Nanobody variants against proteasome assembly chaperone 3

The target, proteasome assembly chaperone 3 from Neognathae: MAASPIVPSKRREEAVRGVRTEVVCTAFSNSILVVVTQYGKMGTLVYVDPDTVGDNIGRPSLSTKVLLGKDEPLVHVCAKNLVAFVSQEAGNKPVLLAMALKDKTMEGIQALREVIRSCQVW

The starting nanobody: QLQLVESGGGLVQPGGSLRLSCEASGFSVSSLFMGWYRQAPGKQRELVAMITTSGNTIYADSVKGRFTISRDNAKNTVYLQMNSLRPEDTAIYYCAALRISPKGVPLYWGKGTPVTVSS

The site is a largely hydrophobic surface of strands and neighbouring loops. The binder's CDR1 and CDR2 lie near target L67 and L68, its CDR3 reaches target L33, L45 and A98, and its framework meets target F28, S29 and N30. Residues are numbered sequentially along each chain, without an antibody scheme.

However plausible they seem, the structures and binding effects here are computed, not measured. Each step makes one swap in the parent sequence, meaning the best binder design so far.

Step 1. What does T52E do in CDR2? Prediction: The variant is expected to be a much weaker binder. Threonine rests against target L67, whereas the glutamate variant cannot be placed reliably. A longer, charged side chain probably fits poorly beside that leucine.

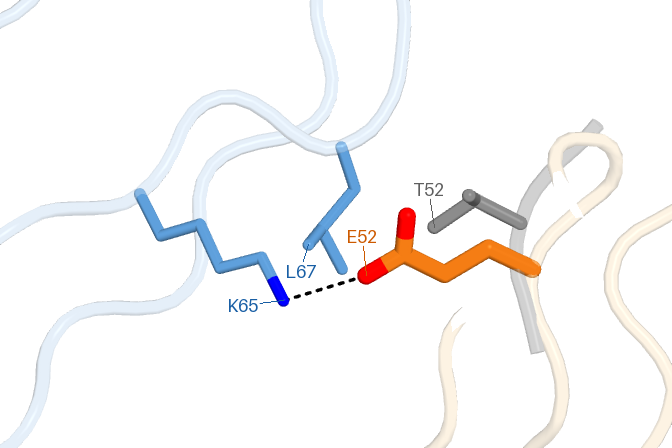
T52E with target K65 and L67, showing the old side chain in gray, the new in orange and target residues in blue. In every panel, a dashed line is a polar contact in that particular model; only those that persist from model to model count as bonds in the text.

Step 2. How does I58D, also in CDR2, fare? Prediction: It is predicted to be very harmful. Isoleucine lies against target Y47 and L67, and with aspartate no dependable binding arrangement emerges. Burying a charge on this nonpolar patch is likely to be costly.

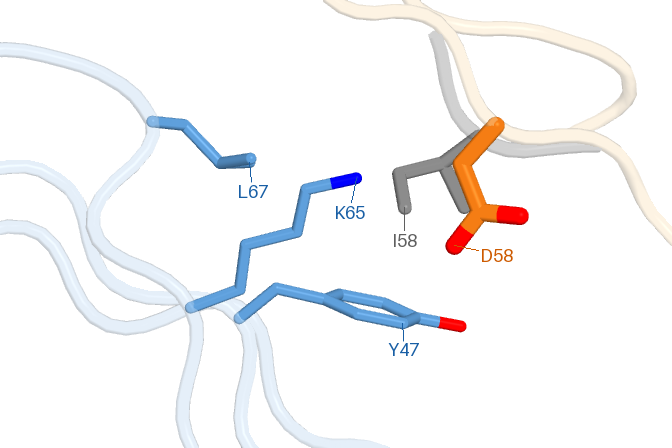
I58D laid onto the earlier pose, with target Y47, K65 and L67.

Step 3. What about N56W in the same loop? Prediction: Much weaker binding is expected. Asparagine only grazes target K65, yet tryptophan leaves the binder's placement uncertain. That light contact explains little, though the large ring may lack room.

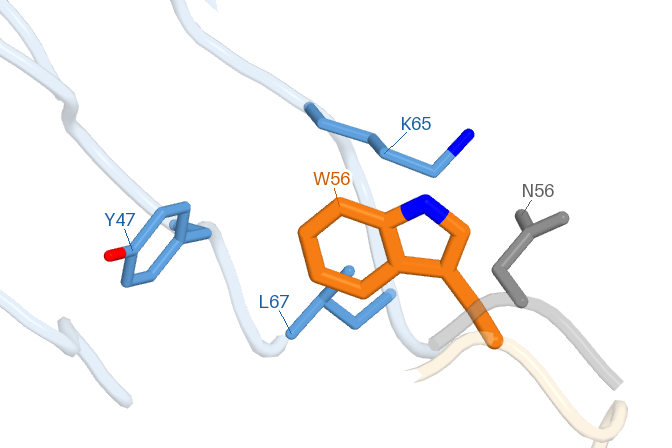
N56W near target Y47, K65 and L67.

Step 4. What follows from M50L in CDR2? Prediction: The swap is predicted to be helpful, and it enters the parent sequence. Methionine presses on target L96, while leucine lightly touches target Y47, L67 and L96. Leucine is also hydrophobic but less flexible, so it may settle here at lower cost.

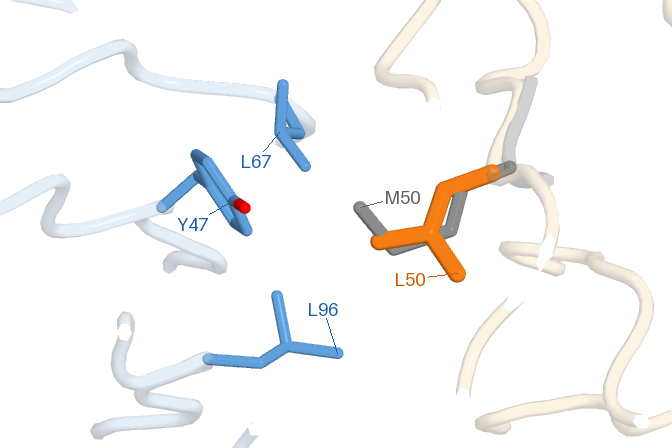
M50L among target Y47, L67 and L96.

Step 5. Turning to CDR3, what does L98V do? Prediction: This variant is expected to be a far weaker binder. Leucine reaches target L45, but valine holds no lasting contact, presumably because it is too short. The binder shifts: its N56 gains a hydrogen bond to the target L67 backbone, while its F33 leaves target L67 and its R45 leaves target F28.

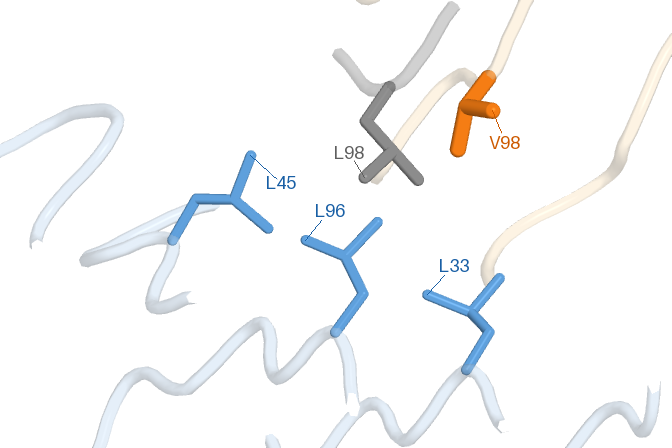
L98V with target L33, L45 and L96.

Step 6. And G104Q, further along CDR3? Prediction: It is predicted to be strongly harmful. Glycine brushes target T37, and glutamine finds no stable partner. The binder moves, gaining hydrogen bonds to the target L67 backbone but pulling its F33 off target L67 and L96. The loop may need a bend that glycine makes easily.

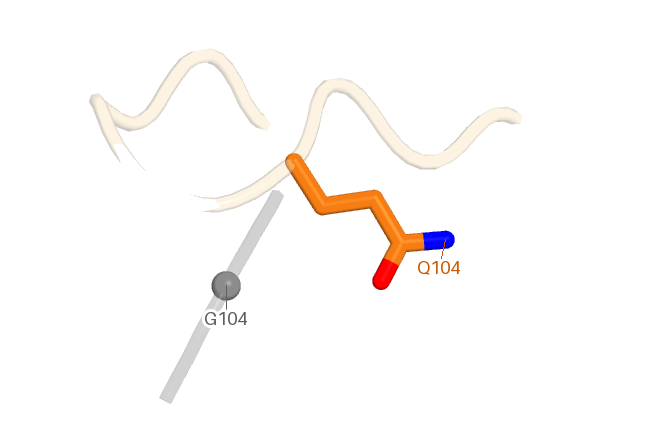
G104Q, with the old binder laid onto the new pose and no target residue near enough to draw.

Step 7. What happens with S28T in CDR1? Prediction: The variant is expected to be a stronger binder, so the parent sequence now carries S28T/M50L. Neither serine nor threonine touches the target consistently, and the contacts do not explain the gain.

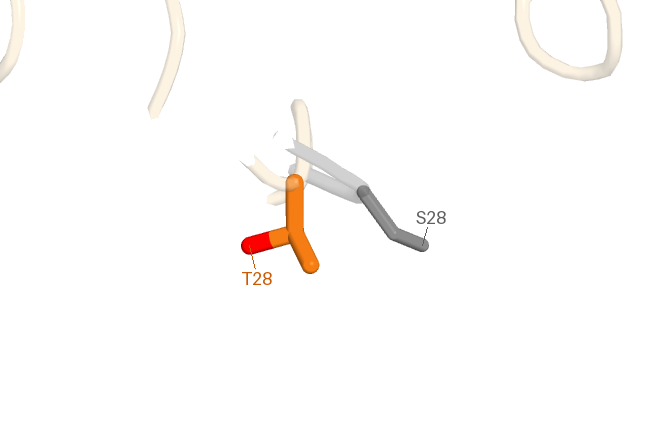
S28T, with no target residue near enough to draw.

Step 8. Back in CDR2, how does T53M compare? Prediction: The swap is predicted to be very harmful. Threonine only skims target L68 in the parent sequence, and methionine sits more fully against it. That closer contact does not account for the loss, though the added bulk may strain the loop.

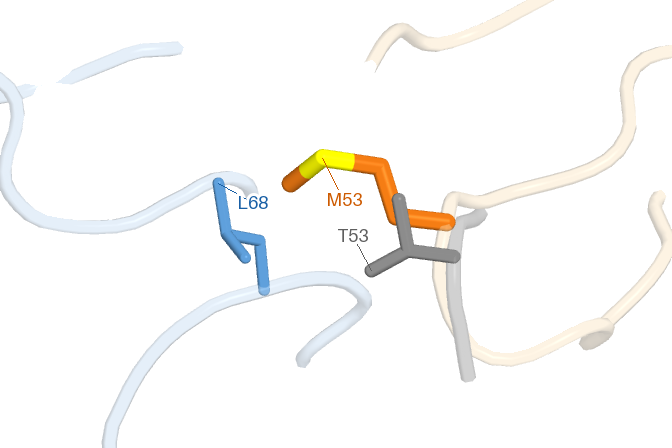
T53M beside target L68.

Step 9. What does T53I do at that position? Prediction: It too is expected to give a much weaker binder. Where threonine skims target L68, isoleucine leans on it, and its backbone forms a hydrogen bond with that of target L67. Added contact again brings no predicted benefit, suggesting that larger hydrophobic residues suit this position poorly.

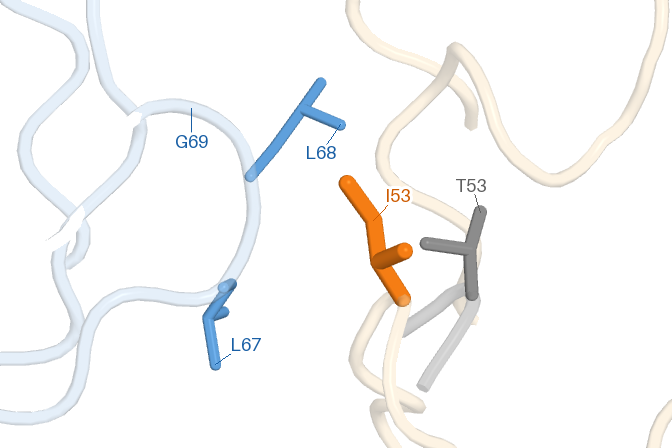
I53 replacing T53, with the old binder laid onto the new pose beside target L67, L68 and G69.

Step 10. What comes of I100D in CDR3? Prediction: Far weaker binding is expected. Isoleucine nestles against target G43 and L45, while the aspartate variant has no trustworthy placement. Aspartate would probably shed water here without finding a compensating partner.

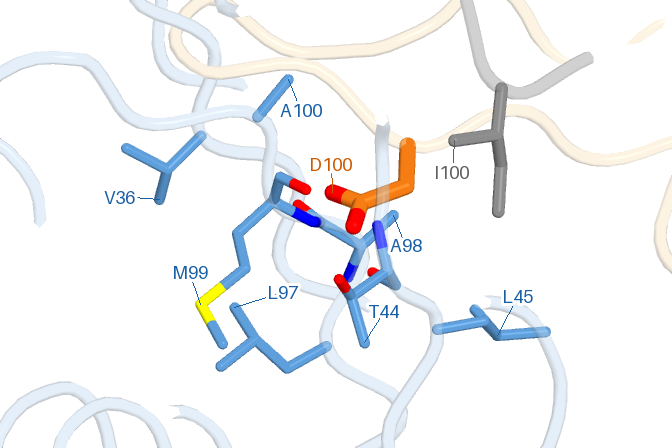
I100D laid onto the earlier pose, with target residues including T44, L45 and A98.

Step 11. How does CDR3 respond to P102V? Prediction: The change is predicted to be highly harmful. Proline makes only glancing contact with target T37, Y39 and G40, yet with valine the complex becomes uncertain. Proline restricts the backbone, so its contribution may lie in shaping the loop.

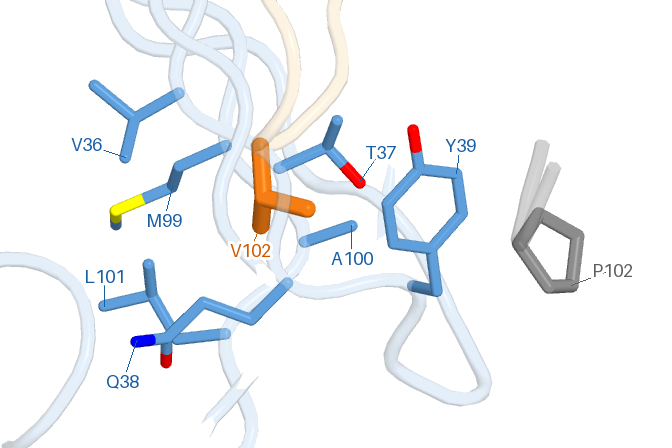
P102V laid onto the earlier pose, with target residues including T37, Q38 and Y39.

Step 12. What if the swap there is P102Y? Prediction: This is also expected to be a much weaker binder. Tyrosine replaces proline's light touches with firmer contact at target T37, G40 and K41. However, the binder repositions, separating its F33 from target L96 and its R45 from target V7 and F28. A reshaped loop may gain locally at the expense of the wider interface.

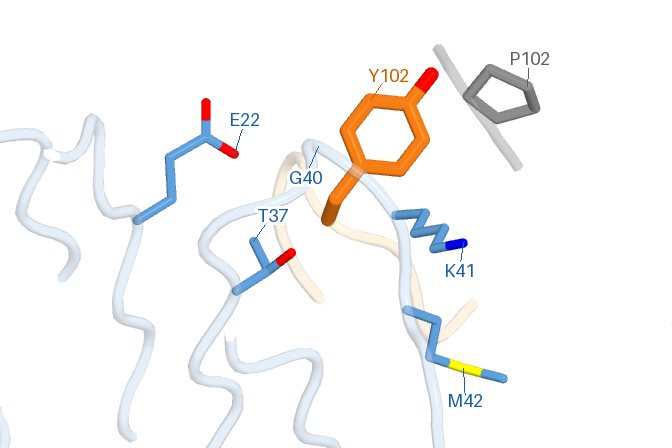
P102Y, with the old binder laid onto the new pose near target T37, G40 and K41.

Step 13. What does I100L, an exchange of isomers in CDR3, do? Prediction: It is predicted to be very harmful. Isoleucine meets target G43 and L45, whereas leucine meets target L33 and M42. The binder shifts, and its F33 and R45 lose the same contacts named in step 12. Side-chain shape seems to matter here as well as hydrophobicity.

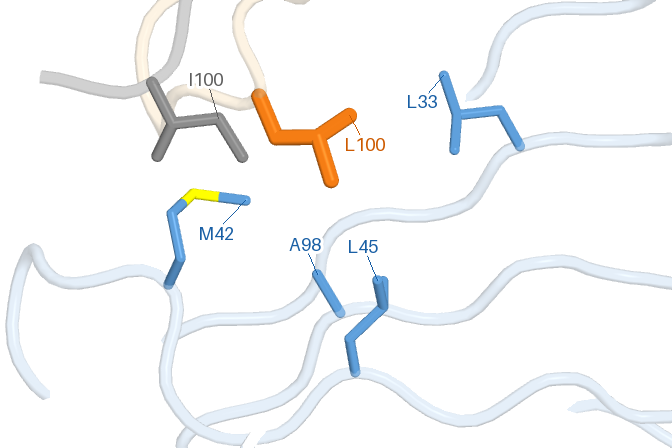
I100L, with the old binder laid onto the new pose among target L33, M42, L45 and A98.

Step 14. How does T52Y fare in CDR2? Prediction: A far weaker binder is expected. In the parent sequence, threonine both rests on target L67 and hydrogen-bonds to its backbone. With tyrosine, as with glutamate, no reliable arrangement appears, suggesting a need for a short side chain with its hydroxyl close in.

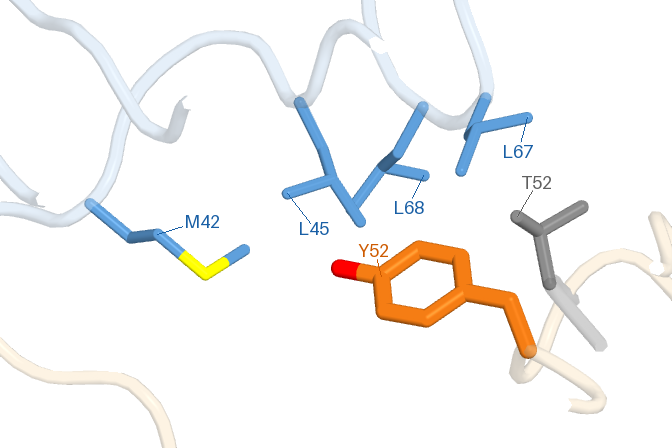
T52Y with target M42, L45, L67 and L68.

Step 15. What is the effect of V105K in CDR3? Prediction: The swap is predicted to be severely harmful. Valine fits against target V35 and A98. Lysine keeps no regular contact, and binder F33 also loses target L96. A long, charged side chain is probably a poor match for this nonpolar surface.

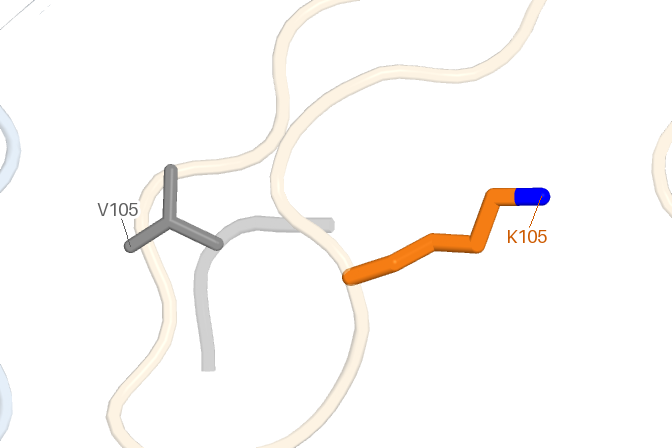
V105K, with the old binder laid onto the new pose and no target residue near enough to draw.

Step 16. And P102L in the same loop? Prediction: Binding is expected to be much weaker. Leucine engages more than proline does, touching target G40 and K41 and making a backbone hydrogen bond to target T37, but binder F33 parts from target L96. Together with valine and tyrosine, this points to a structural role for proline.

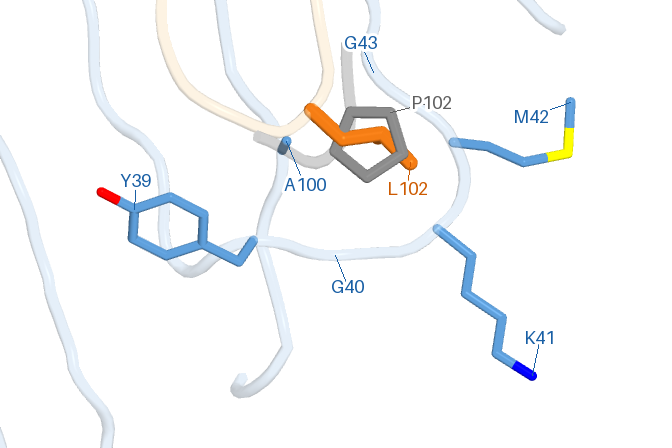
P102L near target Y39, G40, K41 and M42.

Step 17. What does N56R do in CDR2? Prediction: It is predicted to be very harmful. Asparagine now hydrogen-bonds to the target L67 backbone, whereas arginine merely grazes target K65 and the binder moves. Like charges may contribute, but excess size would explain both this result and that of tryptophan.

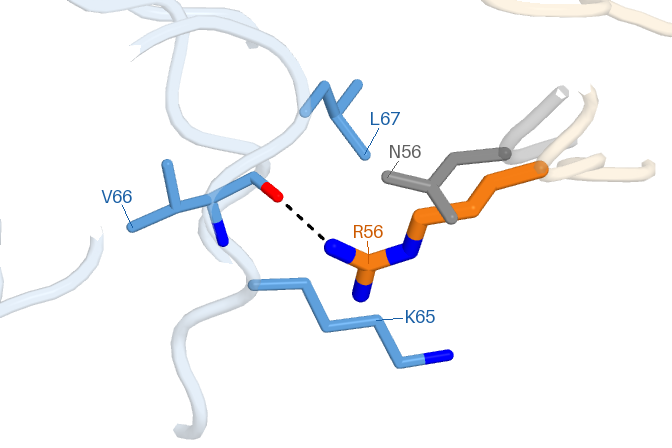
N56R beside target K65, V66 and L67.

Step 18. How does T53S compare in that loop? Prediction: The variant is expected to be a stronger binder and becomes the parent sequence. Serine, like threonine, only skims target L68, while binder I100 gains contact with target M42. Given the methionine and isoleucine results, a small polar residue may let the binder seat more comfortably.

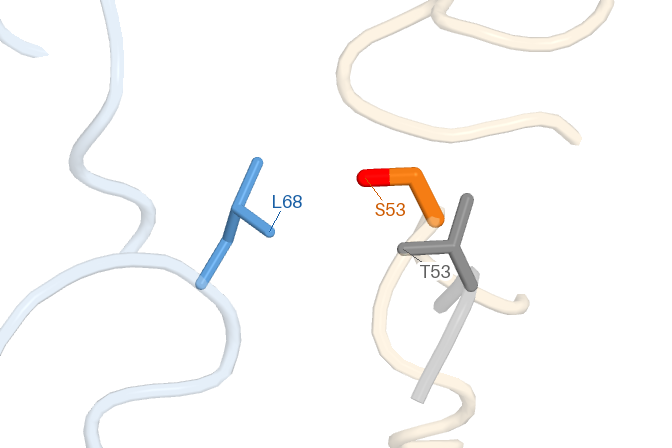
T53S beside target L68.

The best design overall carries S28T/M50L/T53S. It is expected to be a much stronger binder than the start, and its interface is modelled with confidence.

Its sequence: QLQLVESGGGLVQPGGSLRLSCEASGFTVSSLFMGWYRQAPGKQRELVALITSSGNTIYADSVKGRFTISRDNAKNTVYLQMNSLRPEDTAIYYCAALRISPKGVPLYWGKGTPVTVSS

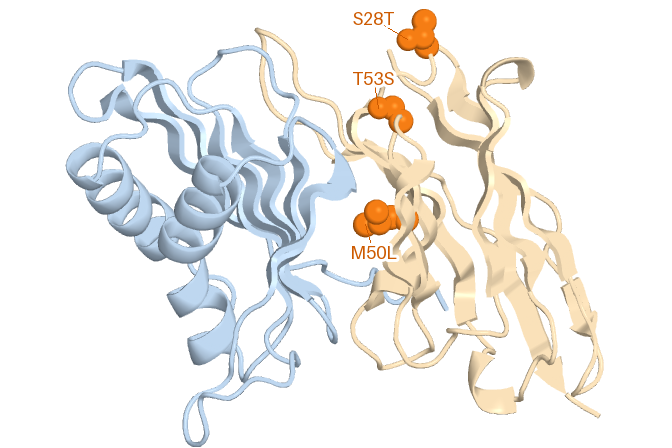
The final complex, with the target in pale blue, the binder in pale orange and side chains that differ from the start as orange spheres.

What, then, does this target want? In CDR2, the predictions favor compact polar side chains: binder T52, S54 and N56 hydrogen-bond to the target L67 backbone, with a small serine at 53. Hydrophobic binder F33, L50 and I58 cover the nearby patch of target L45, Y47, L67 and L96. Threonine is preferred to serine at binder position 28, for unclear reasons.

In CDR3, they favor aliphatic L98, I100 and V105, facing target V35 and M42, with binder P102 and G104 retained, probably for loop shape. Framework Y37, Q44, R45 and W109 gather around target F28, though no step tests them. The predictions argue against charges on the hydrophobic patches, bulk at binder positions 52, 53 and 56, and CDR3 swaps that gain a local contact while drawing binder F33 away from target L96.